# Shaping a nanobody against acylphosphatase

The target, acylphosphatase: MSYCRATIKCYGLVQGVGYRYYCNRSALAIGLTGWVKNCSDSTVELVVEGKRNNIEIILEELKIGPSSANVTKIDIKWGEYKNEFNGFEVRF

The starting nanobody, numbered sequentially along its chain: EVQLVESGGGLVQAGGSLRLSCVASGISIDRRMMAWYRQPPGNERDWVATIRNRFTVYADSVKGRFTVSRDNAKNTLYLQMNSLEPEDTATYYCWDLRSAIWGQGTLVTVSS

The two are predicted to dock like this:
Amino acid sequence: MSYCRATIKCYGLVQGVGYRYYCNRSALAIGLTGWVKNCSDSTVELVVEGKRNNIEIILEELKIGPSSANVTKIDIKWGEYKNEFNGFEVRF
Amino acid sequence: EVQLVESGGGLVQAGGSLRLSCVASGISIDRRMMAWYRQPPGNERDWVATIRNRFTVYADSVKGRFTVSRDNAKNTLYLQMNSLEPEDTATYYCWDLRSAIWGQGTLVTVSS
């Protein structure tokens, strides 16, 4: 199982609804590293690194989100694993 | 109302085994991302294992010794702990990602 990197952009009602903390909990519970942040265009962006299958699992959780969120679209860009991160954090 | 109730903790000698149970109510555990965490005395909660359907992932410290599983008919999550070490002493918590609900915990004490 190979290690990968993904840049993920989440659209919909995803800011101000606990979505970044949902992403953080998901990533930590599946052993992914990287970060999540709110963007000025009202989207949420993640960069994650880890095993390909683990990233595919978190994508399913990101489509759901917390009950207060309404995720309408997720874009993903796959890339090479860089082992850049030492944990997973919420960025501001 | 979502509730998670852990059981199966106790005192065990090093090298021994225990099986923890987490009975859920108010949700179906099927297709949910659920996890076991543990809190050693005087320390923060540490992630142990996660399960979603047949997908499982483990912290390095427990790989090969612990197995997470579920029984959908009983709506119960399990943690089989083998080759226990004193460093495994902790209160073990069941956790559901979607609700962010924790159980009350079950204490595991491993004596040398």

All structures and binding effects described here are predicted by computation, not measured in a laboratory.

## 1. F55→I and L97→Y

The nanobody's F55, in CDR2, rests on target I30, N54 and I57, while L97, in CDR3, meets target Y22, R25, S26 and E61. What happens when one loses a ring and the other gains one?

The pair is predicted to be severely damaging, so the starting design remains the template for further substitutions. No reliable binding arrangement emerges. Tyrosine may crowd the leucine's site, but neither substitution is tested alone.

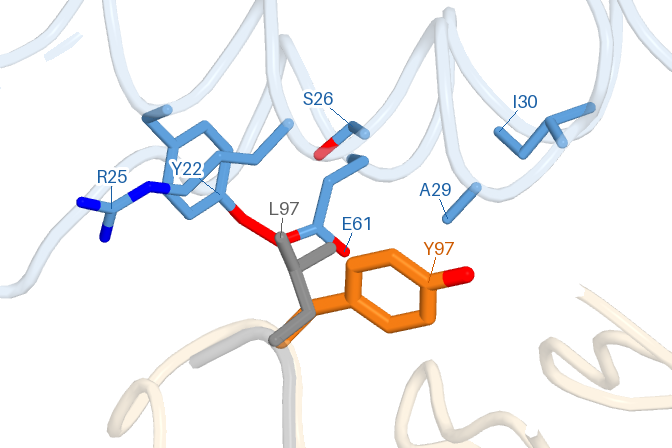
L97→Y near target Y22, R25, S26 and E61, with the old side chain gray, the new one orange and target residues blue. Each close-up shows one of several predicted models, with close polar atoms joined by dashes; the text counts only contacts that most of the models share.

## 2. L97→Y and R98→L

Beside L97 and its contacts with the target's helices, the nanobody's R98 touches target Y22 and I64. How does tyrosine at 97 fare with leucine next door?

This variant is predicted to diminish binding sharply, and the template stays. Again the nanobody cannot be placed with confidence. Suspicion falls on L97→Y, which both variants share.

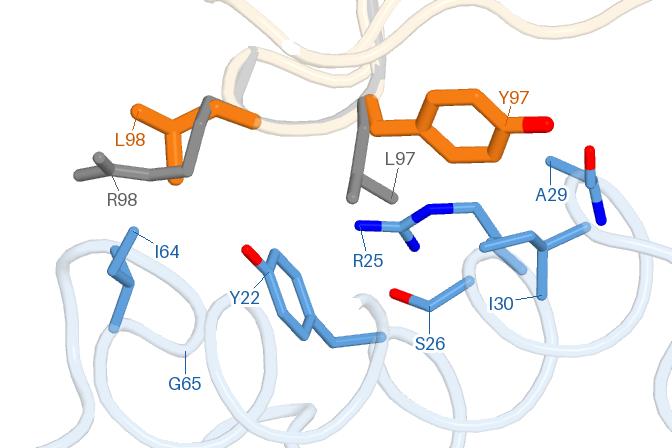
L97→Y and R98→L, overlaid on the template's pose, near target Y22, R25, S26 and I64.

## 3. L97→N

The nanobody's L97 lies against target Y22, R25, S26 and E61. What does a polar side chain of similar size do there?

It is predicted to boost binding, and the variant becomes the template. N97 hydrogen-bonds to target R25, S26 and E61, and its backbone also bonds to R25. An amide both donates and accepts hydrogen bonds, so it probably satisfies polar groups that leucine merely covers. Nearby, the nanobody's M33 gains contact with target S26 and A29.

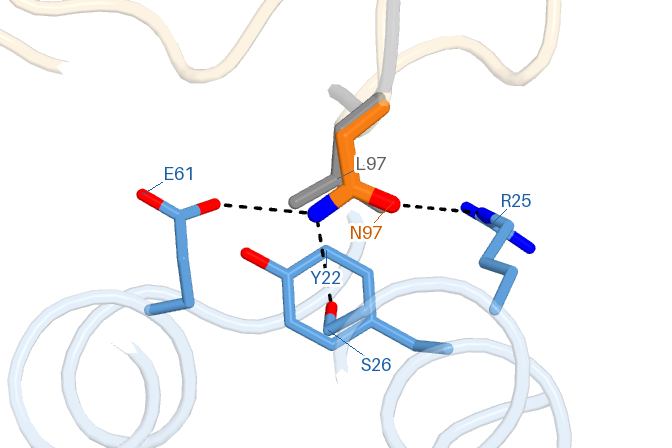
L97→N among target Y22, R25, S26 and E61.

## 4. M34→T and R54→S

Neither M34 in CDR1 nor R54 in CDR2 keeps steady contact with the target. What follows when both become small and polar?

The pair is predicted to be advantageous and joins the template. Neither new residue engages the target, and a few contacts elsewhere disappear, including that of nanobody M33 with target A29. The contacts do not explain this gain.

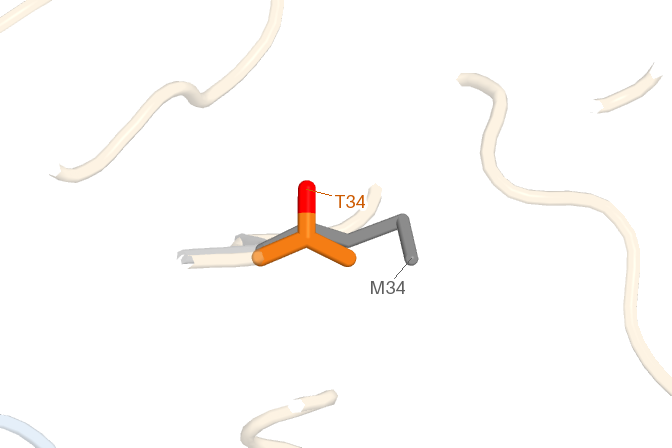
M34→T, with no target residue near enough to show.

## 5. W95→Y and N97→H

In CDR3, W95 lies against target R25 and A29, and N97 bonds to target R25, S26 and E61. How do tyrosine and histidine compare?

Together they are predicted to be highly damaging and are dropped. No dependable complex is found. Histidine's ring may not fit the bonding geometry of asparagine, although the loss of tryptophan could also matter.

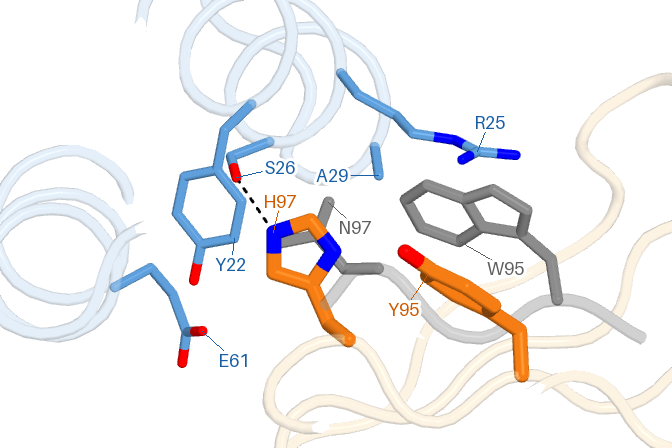
W95→Y and N97→H near target R25, S26, A29 and E61.

## 6. W95→Y and A100→S

The nanobody's W95 and A100 both touch target R25, with W95 also reaching target A29. What comes of a smaller ring at 95 and a hydroxyl at 100?

Predicted binding diminishes greatly, leaving the template unchanged. Y95 keeps only the R25 contact, S100 has no steady partner, and nanobody N97 loses both hydrogen bonds to R25. Positions 95 and 100 may help hold that target arginine where N97 can reach it.

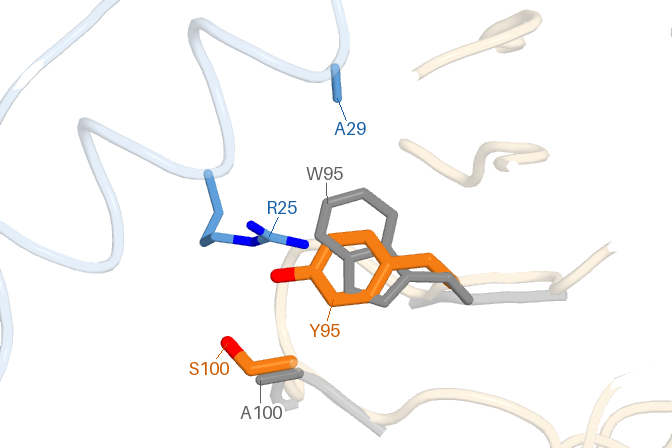
W95→Y and A100→S beside target R25 and A29.

## 7. R52→E and R98→Y

R52, in CDR2, forms a salt bridge with target E61. The nanobody's R98 touches target I64 and bonds through its backbone to target R25. What if both arginines are replaced?

The variant is predicted to be very damaging and is set aside. Its placement on the target is uncertain. Glutamate at 52 would plausibly be repelled by target E60 and E61, though R98→Y may contribute.

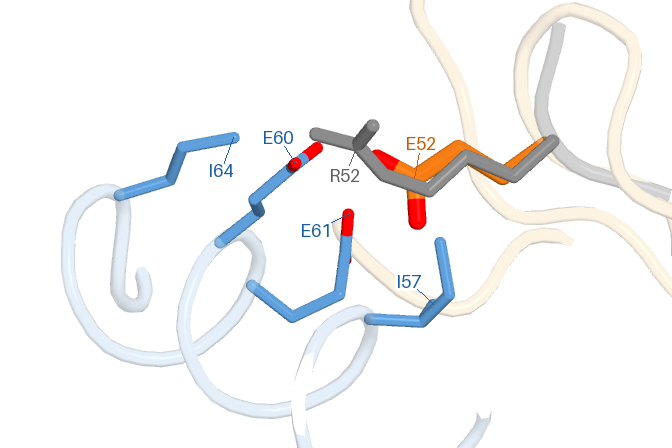
R52→E, overlaid on the template's pose, near target I57, E60, E61 and I64.

## 8. R52→K and F55→Y

The nanobody's R52 pairs with target E61, and its F55 leans on target N54 and I57. What do two conservative substitutions bring?

They are predicted to be tolerated, with binding about level, so the template stays. K52 forms salt bridges with target E60 and E61. Y55 hydrogen-bonds to target N54 and adds contacts with I30 and N53, while nanobody M33 loses target S26. The new polar interactions may only repay the cost of shedding water.

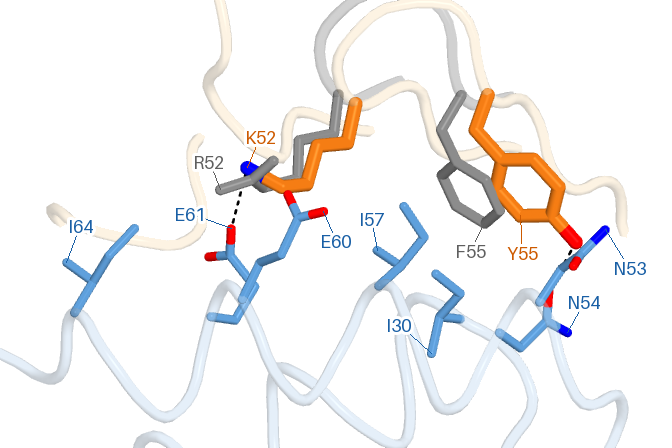
R52→K and F55→Y near target N54, I57, E60 and E61.

## 9. R52→P

The nanobody's R52 reaches from CDR2 to its salt bridge with target E61. What does proline alone do here?

It is predicted to diminish binding steeply and is not kept. No trustworthy pose results. Besides removing the charge, proline restricts the backbone and lacks an amide hydrogen, so it may distort CDR2.

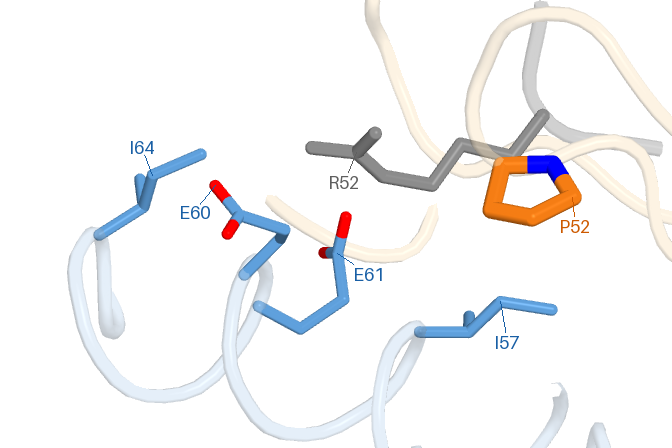
R52→P near target I57, E60, E61 and I64.

## 10. S99→K

S99 sits in CDR3 without a lasting target contact. What is the effect of a long, positive side chain?

Lysine is predicted to be damaging, so serine stays. K99 finds no steady partner either, while nanobody W95 loses target A29 and N97 loses its bond to target E61. The substitution seems to act indirectly, perhaps by shifting the loop.

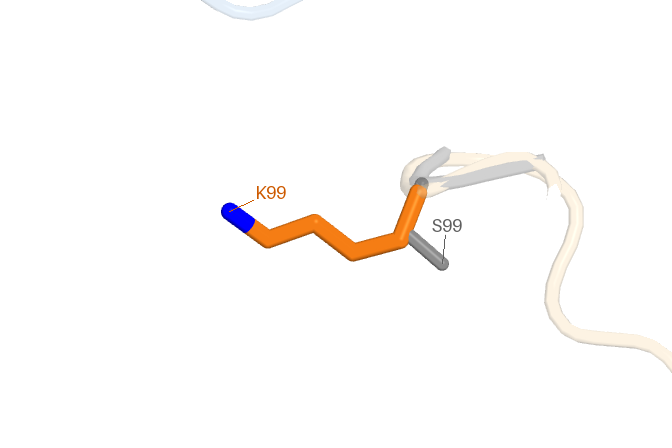
S99→K, with no target residue close enough to draw.

## 11. R98→S

The nanobody's R98 lies against target I64, its backbone bonded to target R25. How does a much shorter residue fare?

Serine is predicted to be strongly damaging, and the template keeps arginine. S98 only grazes target Y22, E61 and I64, and its neighbor N97 loses a hydrogen bond to target R25. Arginine's long side chain probably both covers I64 and steadies the loop.

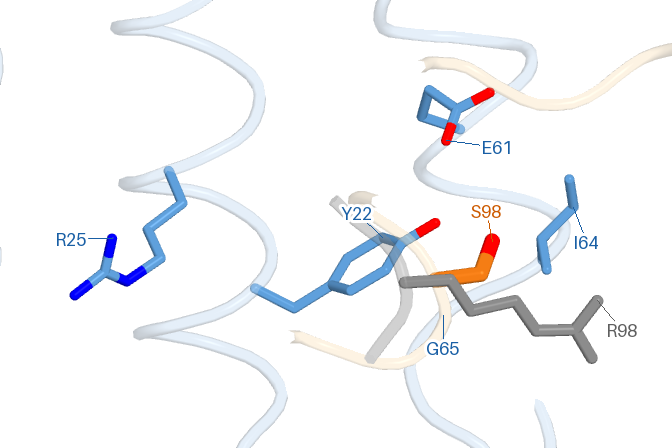
R98→S near target Y22, R25, E61 and I64.

## 12. T50→S and V57→P

In CDR2, T50 hydrogen-bonds to the backbone of target A29, and V57 touches target I30. What happens without these two branched side chains?

Predicted binding diminishes drastically, and neither substitution is retained. The nanobody has no convincing placement. Proline may disturb the local backbone, or serine may hold the hydrogen bond less firmly; the pair cannot separate these explanations.

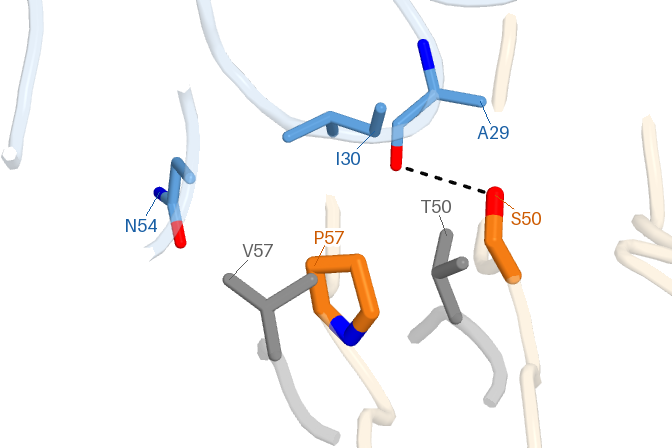
T50→S and V57→P near target A29, I30 and N54.

## 13. W95→Y and R98→Y

The nanobody's W95 covers target R25 and A29, while its R98 engages target R25 and I64. What does tyrosine at both positions do?

The pair is predicted to diminish binding, so the template stands. Y98 preserves the arginine's contacts, and Y95 hydrogen-bonds to R25 in place of the tryptophan's packing. However, nanobody N97 loses hydrogen bonds to target R25 and E61, which probably outweighs the new bond.

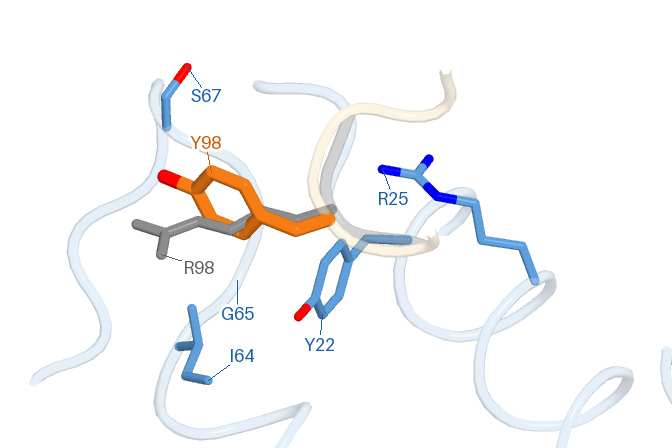
R98→Y near target Y22, R25 and I64.

## 14. F55→N and A100→N

The nanobody's F55 meets target N54 and I57, and its A100 meets target R25. How does asparagine serve in both places?

This pair is predicted to boost binding and enters the template. N55 still touches I57, N100 still touches R25, and nanobody V57 gains contact with target N54. Polar amides may suit the rim of the interface, but neither substitution can be credited separately.

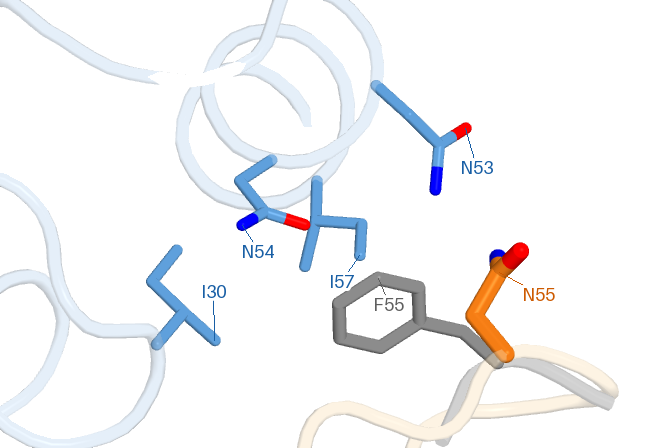
F55→N near target I30, N53, N54 and I57.

## 15. N97→F and R98→A

The nanobody's N97 bonds to target R25, S26 and E61, and its R98 rests on target I64. What if both become nonpolar?

The variant is predicted to be severely damaging and is discarded. F97 contacts target Y22, R25, S26 and E61, much as leucine does, but only its backbone still hydrogen-bonds. A98 holds no steady contact. The added packing apparently cannot replace the amide's bonds and the arginine's reach.

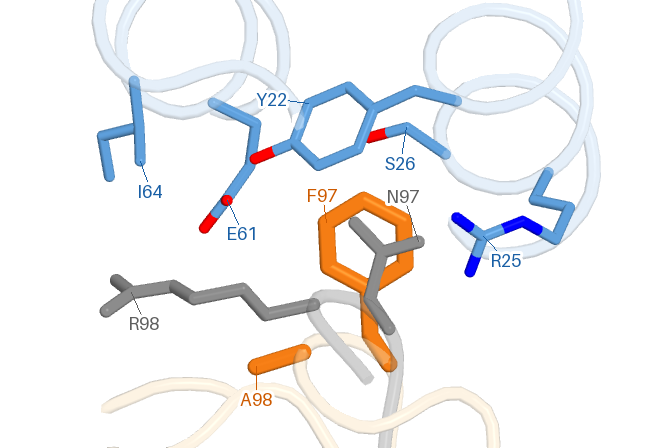
N97→F and R98→A among target Y22, R25, S26, E61 and I64.

## 16. R52→V and N55→S

The nanobody's R52 touches target E60 and forms a salt bridge with E61, while its N55 touches target I57. What follows from shortening both?

The substitutions are predicted to be tolerated, with no clear gain, so the template is unchanged. V52 merely brushes target I57 and E61, and S55 keeps the I57 contact. The salt bridge therefore appears dispensable, at least alongside S55. This suggests that glutamate and proline at 52 do more than remove a positive charge.

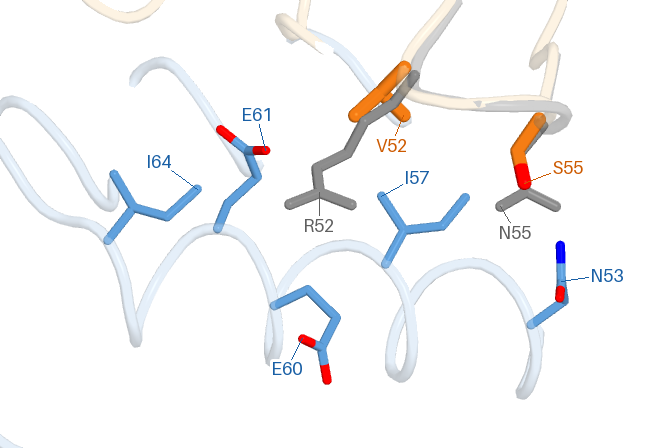
R52→V and N55→S near target N53, I57, E60 and E61.

## 17. V57→F and N100→Y

The nanobody's V57 sits against target I30 and N54, and its N100 against target R25. What do two aromatic rings do here?

They are predicted to diminish binding greatly and are not adopted. F57 touches target I30 and I57, Y100 stays on R25, and nanobody R52 gains a salt bridge with target E60. Yet W47, in the nanobody's framework, loses target I30 and G31. The extra bulk may lift this part of the framework away.

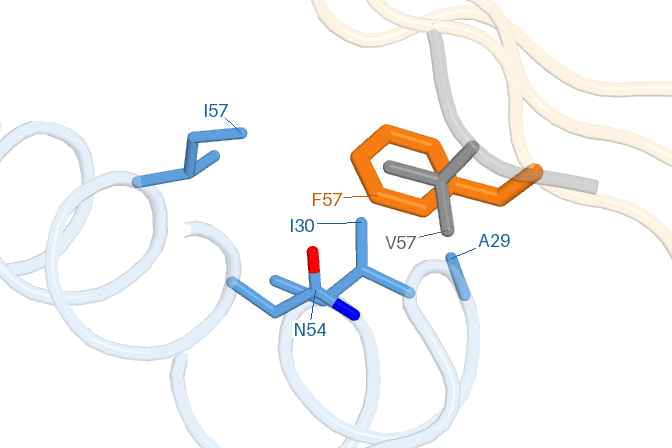
V57→F near target A29, I30, N54 and I57.

## What this target wants from a binder

The best design carries M34→T, R54→S, F55→N, L97→N and A100→N. It is predicted to bind far better than the starting nanobody, with a confidently modelled interface.

Its sequence is: EVQLVESGGGLVQAGGSLRLSCVASGISIDRRMTAWYRQPPGNERDWVATIRNSNTVYADSVKGRFTVSRDNAKNTLYLQMNSLEPEDTATYYCWDNRSNIWGQGTLVTVSS

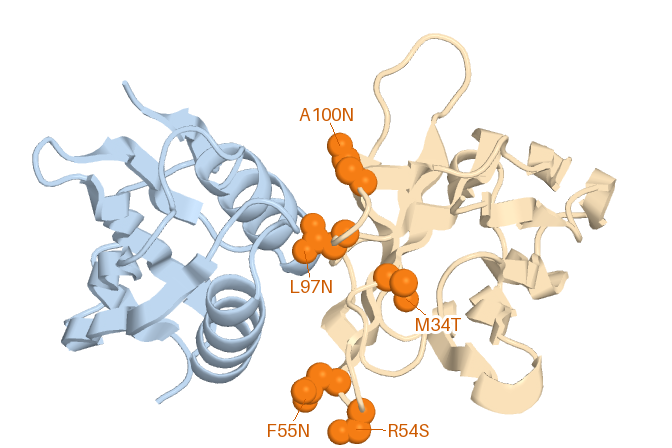
The final complex, with the target pale blue, the nanobody pale orange and the substituted side chains as orange spheres.

The predictions favor a compact amide at nanobody position 97, hydrogen-bonded to target R25, S26 and E61. Around it they favor tryptophan at 95, against target R25 and A29, and arginine at 98, reaching target I64. Every variant with a ring at 97, tyrosine at 95 or a replacement at 98 fares worse, though most carry a second substitution. Even lysine at 99, away from the target, is disfavored.

On the other side of the interface, the favored arrangement has nanobody W47 and T50 bonded to the backbone of target A29, and V57 against target I30. Position 52, facing target E60 and E61, accepts arginine and, in the pairs tried, lysine or valine. Position 55 needs no ring to touch target I57, and asparagines at 55 and 100 are favored together, as are T34 and S54.

The predictions argue against proline at 52 and, less directly, against glutamate there, proline at 57 and paired aromatics at 57 and 100. Overall, they favor preserving the hydrogen bonds of N97 and the fit around target A29 and I30 over simply adding contacts.